# Swapping residues in an antibody against an ankyrin repeat protein

The target was ankyrin repeat domain-containing protein 7-like from Obtectomera, possibly just one domain of it. Its site combined a largely hydrophobic helical surface with neighboring loops.

Target sequence: MTPLMYAVKDNRTSFVERLIELGSDVGARNNDNYNVLHISAMYSREDIVKLLLSKRGVDPFATGGSRQQTAVHLVASRQTGTATSILRALLTAAGKDIRLRVDGVSSNSRFKEVLPKTLGV

Starting antibody variable domains: VH: QVQLVQSGAEVKKPGSSVKVSCKASGYTSKKYIINWVRQAPGQGLEWMGWILPDDGYPYYNPKFKGRVTITADKSTSTAYMELSSLRSEDTAVYYCARSETLANLAYWGQGTTVTVSS VL: DIVMTQSPDSLAVSLGERATINCRSSQSLLRSNGNNYLEWYQQKPGQPPKLLIYKVSNRASGVPDRFSGSGSGTDFTLTISSLQAEDVAVYYCFHPSESSATFGGGTKVEIK

This is the structural model for those sequences.
């Protein structure tokens, strides 16, 4: 876990911004092969997710973990009420092509509800 | 100009601890990072970790995690590195170095010689 | 983690001749922003290191233009185009990183 990953997990928005400004690598991976976008999908508030998506080098299609999951896969299994808004942010950033990468989530009730409203399909 | 002034040389016994200070002086209004780097006699440079003094946030080279503690006192513009459970292999010159980002170590202290002997 | 390997360990060069120092990393130093992060430091006896080159090829302020850096990915080179007496030192490559910053083993440059 890098300093940036800890800051993301702990929802420290201003510190996340500062670390990226100081040159933290947004593409770095932890021992489970997760990057900061994956960690934000699992643990963070919507503002952290949107902040990361606004940064150069953050790829909403990137896969991580042993199951090769995107951030969309990870947020779809999340148990919090903020998961819908985070899913919307991820789908907005990825666009329609994310549908090609979301095997195993297409039947998820949250995904099925949010996708048409966000992407107009 | 920014100057980094380190505490004086130390002689320590195995199993003890040492705490080296690094005081920034001169015009230092910008936010900065302090890195710690050591060099054993006749050997190369070894990165130990860094601190963001304004945040009090340290990061450690995993090689030293558990034995090194890096702190800062922003009211005095001073960073500290403490190395515990000293061994003869810890005999080295310890440097602090300042940067404005996670790269470009542009300003260095004079070094602090720590000798660990029985 | 990242291992930085310099070659040669030592180098003897006649005054005015070219010195070439190599640095190899065990992993690519290319970051997601498209930049390679490799620096070069000079250390003279009894002195702290001095930053020479950052981001592979950019000279730090006050560094003579006889010093140049090149390379990408895992293979990097420091070149001193015309060695001067004051260039006798140990040279270190360095990968700056928030979590895995690493120095190479150093290359001692001497006058032949």
């Amino acid at each position: 876990m890098t300093p940036l990953m800890y800051a993301v997990k702990d929802n420290r928005t201003s510190f996340v911004e500062r670390l990226i400004e100081l040159g933290s690598d947004v593409g770095a991976r932890n021992n489970d092969n997760y990057n900061v976008l994956h960690i934000s999908a699992m643990y963070s508030r919507e503002d952290i997710v949107k902040l990361l998506l606004s940064k150069r080098g953050v790829d909403p299609f990137a896969t991580g973990g042993s199951r090769q999951q995107t951030a969309v896969h990870l947020v779809a299994s999340r148990q919090t009420g903020t998961a819908t808004s985070i899913l919307r942010a991820l789908l907005t950033a990825a666009g329609k092509d994310i549908r090609l990468r979301v095997d195993g989530v297409s039947s998820n009730s949250r995904f099925k509800e949010v996708l048409p409203k966000t992407l107009g399909v | 100009q920014v100057q980094l002034v380190q505490s004086g040389a130390e002689v320590k016994k195995p199993g003890s601890s040492v705490k080296v200070s690094c005081k920034a002086s001169g015009y230092t209004s910008k936010k900065y990072i302090i890195n710690w780097v050591r060099q054993a006699p006749g050997q190369g440079l070894e990165w130990m970790g860094w601190i963001l003094p304004d945040d009090g946030y340290p990061y450690y080279n995993p090689k030293f995690k558990g034995r090194v503690t890096i702190t800062a006192d922003k009211s005095t513009s001073t960073a500290y590195m403490e190395l515990s459970s000293l061994r003869s292999e810890d005999t080295a010159v310890y440097y602090c170095a300042r940067s404005e980002t996670l790269a470009n170590l542009a300003y260095w202290g004079q070094g602090t010689t720590v000798t660990v002997s029985s | 983690d990242i291992v930085m390997t310099q070659s040669p360990d030592s180098l003897a060069v006649s005054l005015g001749e070219r010195a070439t120092i190599n640095c190899r990393s065990s992993q690519s130093l290319l970051r997601s922003n498209g930049n390679n992060y490799l620096e070069w430091y000079q250390q003279k006896p009894g002195q702290p290191p001095k930053l020479l080159i950052y981001k592979v090829s950019n000279r730090a302020s006050g560094v003579p233009d006889r010093f140049s850096g090149s390379g990408s990915g895992t293979d990097f080179t420091l070149t001193i185009s015309s060695l001067q007496a004051e260039d006798v030192a140990v040279y270190y490559c360095f990968h700056p990183s928030e979590s895995s910053a690493t120095f190479g083993g150093g290359t001692k440059v001497e006058i032949k």

Numbering runs sequentially along each chain. All structures and binding effects were computed, not measured.

## Trial 1: heavy-chain tyrosine 57 to leucine and leucine 102 to isoleucine

In the starting design, the first lead, heavy-chain Tyr57 lay against target Pro3 and Phe15. Heavy-chain Leu102 touched target Leu22, Gly23 and Ser24, with a backbone hydrogen bond to Leu22.

The pair was predicted to reduce affinity. Leu57 lost target Pro3 and Ile102 lost target Ser24. Shorter reach may explain this, though neither swap was tested alone.

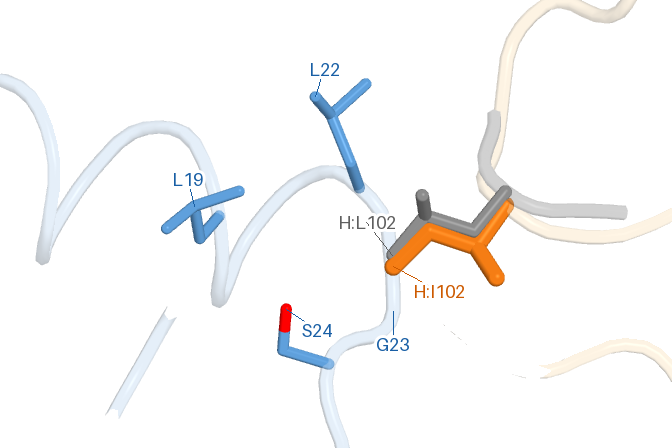
Heavy-chain leucine 102 (old, gray) to isoleucine (new, orange), with target Leu19, Leu22, Gly23 and Ser24 (blue). These views use one predicted model apiece and draw its polar contacts as dashes; the text counts only contacts that most of the models share.

## Trial 2: heavy-chain leucine 52 to isoleucine

Heavy-chain Leu52, in CDR-H2, rested on target Phe15 and Leu22. Carrying isoleucine, the antibody was predicted to bind like the current lead. Both contacts survived, suggesting that either hydrophobic shape fitted.

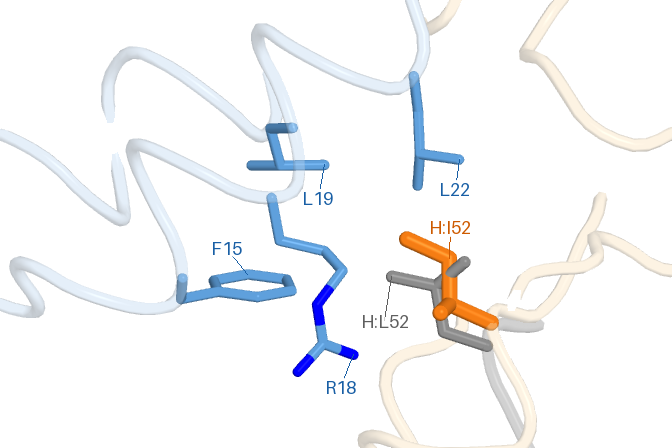
Heavy-chain leucine 52 to isoleucine, with target Phe15, Arg18, Leu19 and Leu22.

## Trial 3: light-chain serine 32 to threonine

Light-chain Ser32, in CDR-L1, hydrogen-bonded to target Asp25 and touched Gly57. The variant's estimated affinity was close to the current lead's. Threonine kept only the Gly57 contact, so that hydrogen bond probably contributed little.

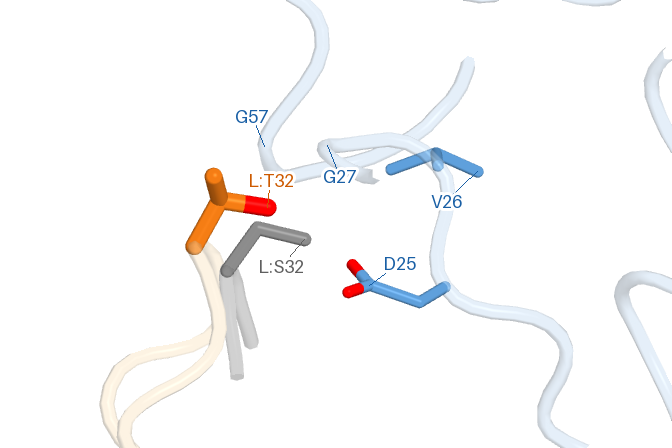
Light-chain serine 32 to threonine, with target Asp25, Val26, Gly27 and Gly57.

## Trial 4: heavy-chain aspartate 55 to glutamate and light-chain asparagine 33 to aspartate

Heavy-chain Asp55 touched target Phe15 and formed a salt bridge with Arg18. Light-chain Asn33 grazed target Arg56.

With both swaps, binding was expected to be better, and this became the current lead. Glu55 kept target Phe15, heavy-chain Asp54 took over the Arg18 bridge, and Asp33 made no lasting contact. Extra negative charge near the target's arginines may have helped, but neither swap could be credited alone.

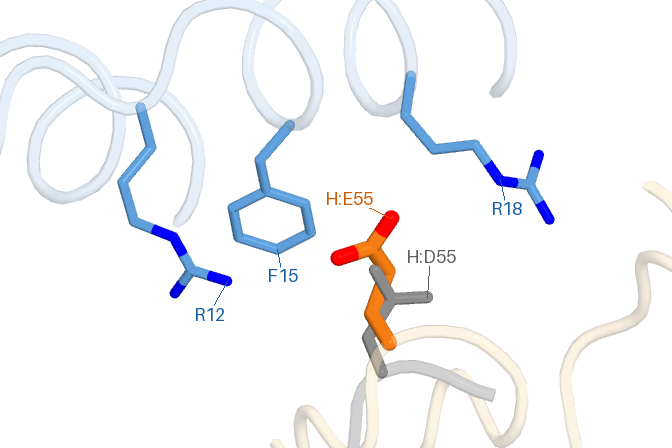
Heavy-chain aspartate 55 to glutamate, with target Arg12, Phe15 and Arg18.

## Trial 5: heavy-chain threonine 101 to aspartate

Heavy-chain Thr101, in CDR-H3, brushed target Leu22. In the variant, the modelled interaction weakened. Aspartate pressed against that leucine, probably an expensive place for a charge that prefers water.

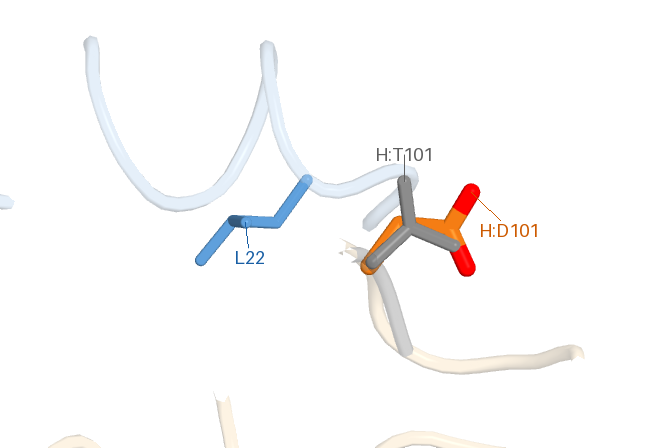
Heavy-chain threonine 101 to aspartate, with target Leu22.

## Trial 6: heavy-chain tyrosine 59 to phenylalanine and light-chain glutamate 98 to lysine

Heavy-chain Tyr59 leaned on target Pro3. Light-chain Glu98, in CDR-L3, touched target Thr2, Pro3 and Ser24, hydrogen-bonding to Ser24 and the backbones of Leu4 and Asp25.

The predicted effect was strongly unfavorable, and the antibody could not be placed reliably. Lysine cannot accept hydrogen bonds as glutamate does, making it the likelier cause, although the other swap may have contributed.

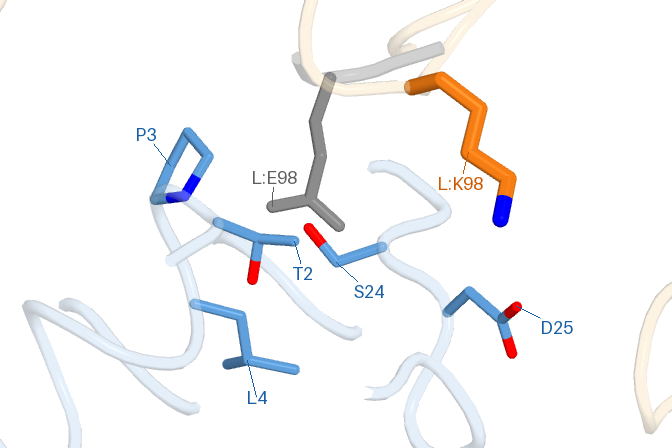
Light-chain glutamate 98 to lysine, overlaid on the earlier pose, with target Thr2, Pro3, Leu4, Ser24 and Asp25.

## Trial 7: light-chain glutamate 98 to methionine

This swap alone replaced the glutamate bonded to target Leu4, Ser24 and Asp25. It was predicted to lower affinity. Methionine touched target Pro3, Leu19 and Ser24 but lost those hydrogen bonds. Hydrophobic contact apparently could not replace them, even with new bonds from light-chain Ser32.

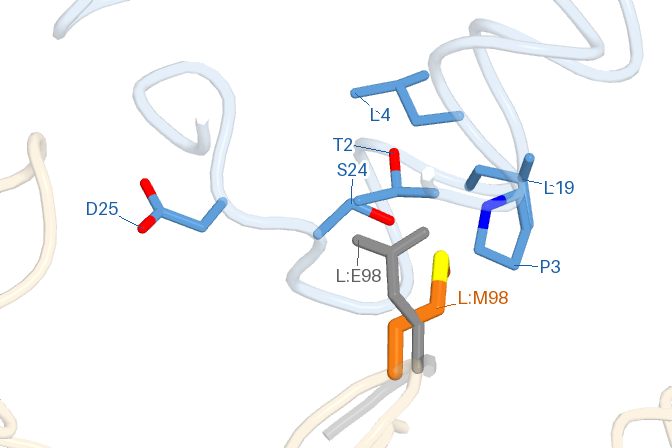
Light-chain glutamate 98 to methionine, with target Thr2, Pro3, Leu4, Leu19, Ser24 and Asp25.

## Trial 8: heavy-chain tyrosine 32 to proline and leucine 102 to tyrosine

Heavy-chain Tyr32 skimmed target Arg18, while heavy-chain Leu102 covered target Leu22 through Ser24.

Carrying both swaps, the antibody was predicted to bind worse than the current lead. The pose shifted: Pro32 had no stable contact, and Tyr102 met target Glu21, abandoning the backbone bond to Leu22. The heavy-chain Asp54 salt bridge also disappeared. Proline may have distorted CDR-H1, or the tyrosine may have fitted poorly.

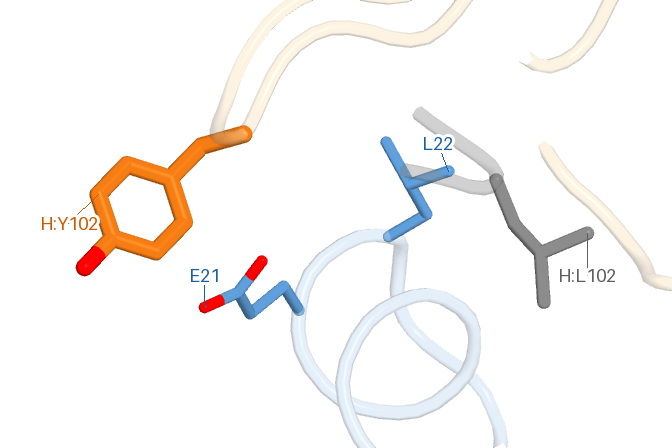
Heavy-chain leucine 102 to tyrosine, with the old antibody overlaid on the new pose and target Glu21 and Leu22.

## Trial 9: heavy-chain leucine 102 to phenylalanine

The leucine covering target Leu22 through Ser24 was now swapped alone. Estimated affinity was higher, and the variant became the current lead.

Phe102 kept those contacts and the backbone bond while also reaching target Leu19. Its ring probably filled the hydrophobic patch more completely. Tyrosine's added hydroxyl, or the accompanying proline, could explain the earlier variant's different result.

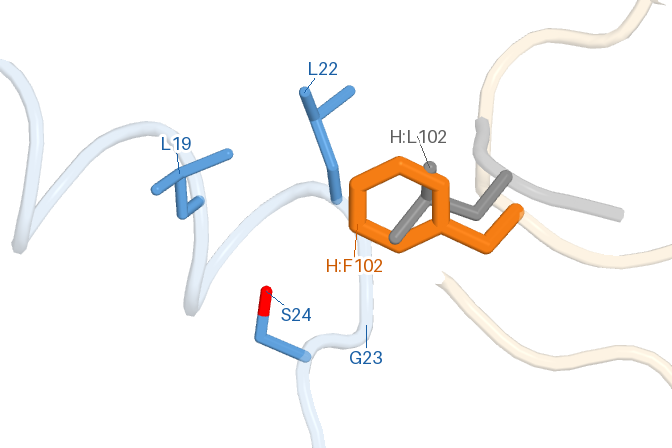
Heavy-chain leucine 102 to phenylalanine, with target Leu19, Leu22, Gly23 and Ser24.

## Trial 10: heavy-chain leucine 52 to isoleucine

This swap returned on the new lead, where heavy-chain Leu52 still touched target Phe15 and Leu22. Binding was expected to be comparable. Isoleucine again kept both contacts, apparently adding nothing.

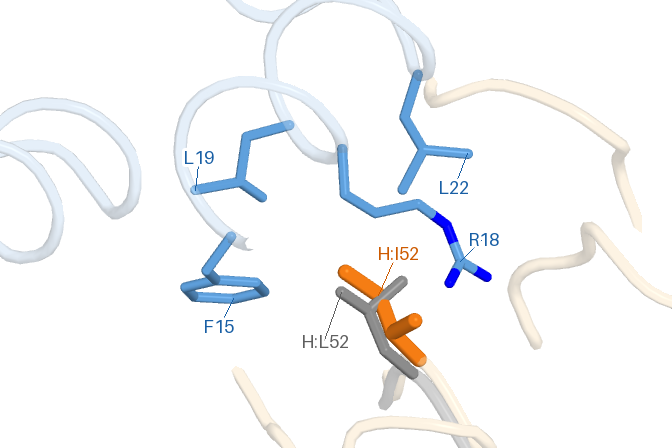
Heavy-chain leucine 52 to isoleucine, with target Phe15, Arg18, Leu19 and Leu22.

## Trial 11: heavy-chain leucine 52 to valine and tyrosine 57 to aspartate

Together, heavy-chain Leu52 and Tyr57 covered target Pro3, Phe15 and Leu22. In the variant, the modelled interaction weakened.

Val52 retained its partners, while Asp57 gained a salt bridge to target Arg12 but lost Pro3. Both replacements of Tyr57 had now lost that proline, hinting that the ring mattered, though each came with another swap.

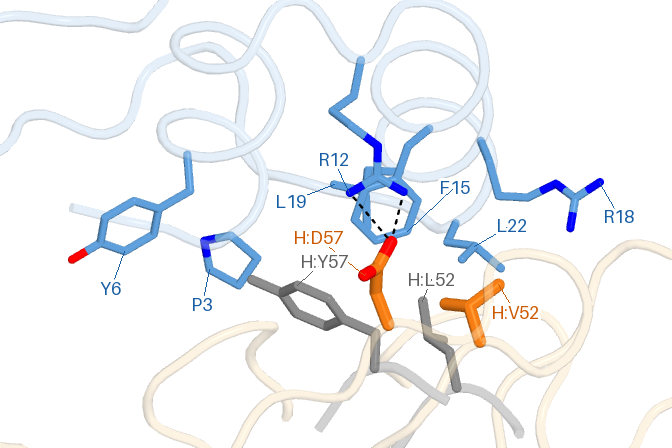
Heavy-chain leucine 52 to valine and tyrosine 57 to aspartate, with target Pro3, Arg12, Phe15 and Leu22 among the residues drawn.

## Trial 12: heavy-chain glutamate 100 to lysine

Heavy-chain Glu100, in CDR-H3, only grazed target Leu22. The predicted effect was neutral. Lysine stayed equally peripheral, probably explaining why reversing the charge mattered little.

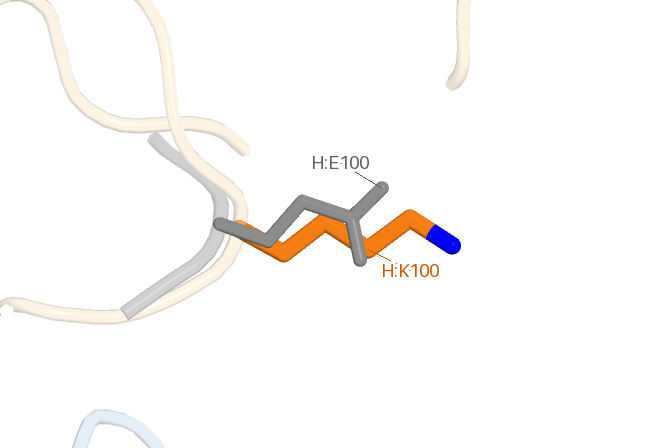
Heavy-chain glutamate 100 to lysine, with no target residue near enough to draw.

## Trial 13: heavy-chain leucine 52 to isoleucine and glutamate 100 to lysine

Heavy-chain Leu52 touched target Phe15 and Leu22, which heavy-chain Glu100 also skimmed. The combination was predicted to be affinity-neutral. Both positions kept their contacts, consistent with the separate trials.

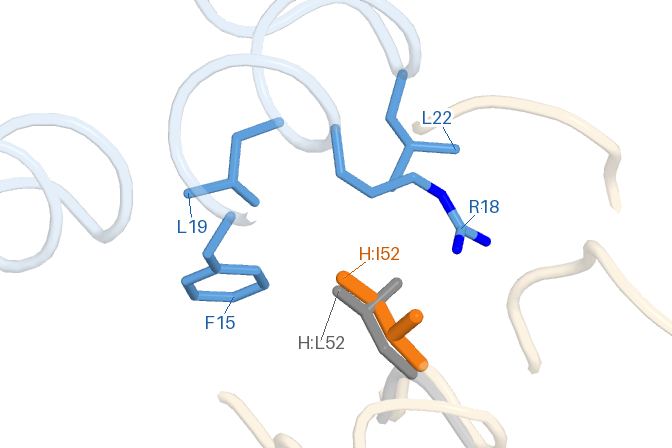
Heavy-chain leucine 52 to isoleucine, with target Phe15, Arg18, Leu19 and Leu22.

## Trial 14: heavy-chain leucine 52 to arginine and light-chain arginine 31 to lysine

Heavy-chain Leu52 sat against target Phe15 and Leu22. Light-chain Arg31 formed a salt bridge with target Asp25 and hydrogen-bonded to the Gly23 backbone.

Carrying both swaps, the antibody was predicted to bind far worse, and no dependable arrangement emerged. Arg52 would bring bulk and charge to a hydrophobic patch near target Arg18, while Lys31 might not reproduce arginine's bonds. Either could have been responsible.

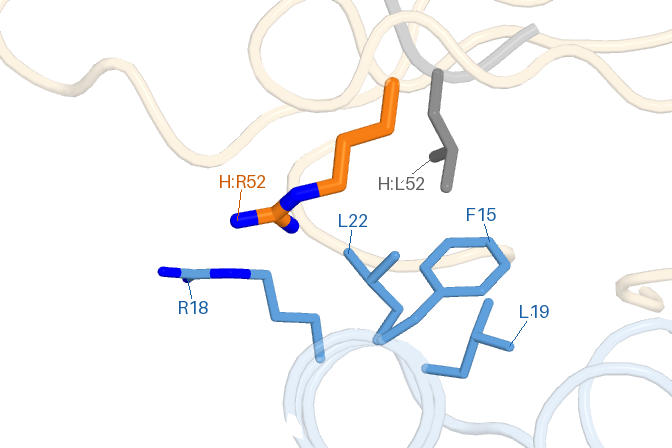
Heavy-chain leucine 52 to arginine, with target Phe15, Arg18, Leu19 and Leu22.

## Trial 15: heavy-chain aspartate 54 to glutamate and glutamate 100 to lysine

Heavy-chain Asp54 bridged to target Arg18, and heavy-chain Glu100 brushed target Leu22. Estimated affinity stayed close to the current lead's. Glu54 kept the bridge and lay against the arginine, while Lys100 remained peripheral. Either acid seemed to serve at position 54.

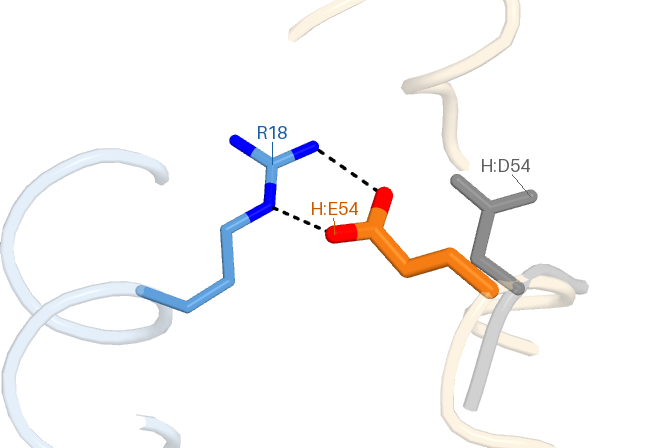
Heavy-chain aspartate 54 to glutamate, with target Arg18.

## The final design

The best design came from trial 9 and carried heavy-chain aspartate 55 to glutamate, heavy-chain leucine 102 to phenylalanine and light-chain asparagine 33 to aspartate. It was predicted to bind far better than the start, with moderate confidence in the interface. In this model, heavy-chain Asp54 and Glu55 both bridged to target Arg18.

Final sequences: VH: QVQLVQSGAEVKKPGSSVKVSCKASGYTSKKYIINWVRQAPGQGLEWMGWILPDEGYPYYNPKFKGRVTITADKSTSTAYMELSSLRSEDTAVYYCARSETFANLAYWGQGTTVTVSS VL: DIVMTQSPDSLAVSLGERATINCRSSQSLLRSDGNNYLEWYQQKPGQPPKLLIYKVSNRASGVPDRFSGSGSGTDFTLTISSLQAEDVAVYYCFHPSESSATFGGGTKVEIK

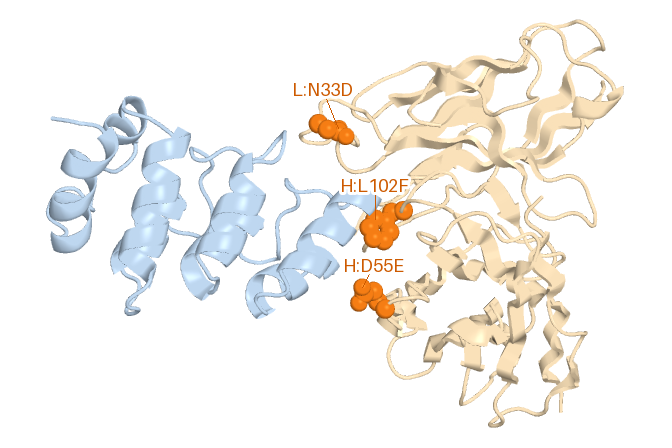
The final complex, with the target pale blue, the antibody pale orange and the changed side chains as orange spheres.

## What this target wants

The predictions favored hydrophobic cover for target Pro3, Phe15, Leu19 and Leu22: phenylalanine at heavy-chain 102, leucine or isoleucine at 52, and probably tyrosine at 57. Heavy-chain Ile33, Trp50 and Tyr59 completed that cover.

Around it, they favored acids at heavy-chain 54 and 55 facing target Arg18, and light-chain Glu98 bonding to target Leu4, Ser24 and Asp25. Light-chain Arg31 looked worth keeping, although it was never swapped alone. Heavy-chain 100 and light-chain 32 tolerated the swaps tried.

They disfavored losing the hydrogen bonds of light-chain Glu98 and placing charge against the hydrophobic patch, as at heavy-chain 101 and possibly 52.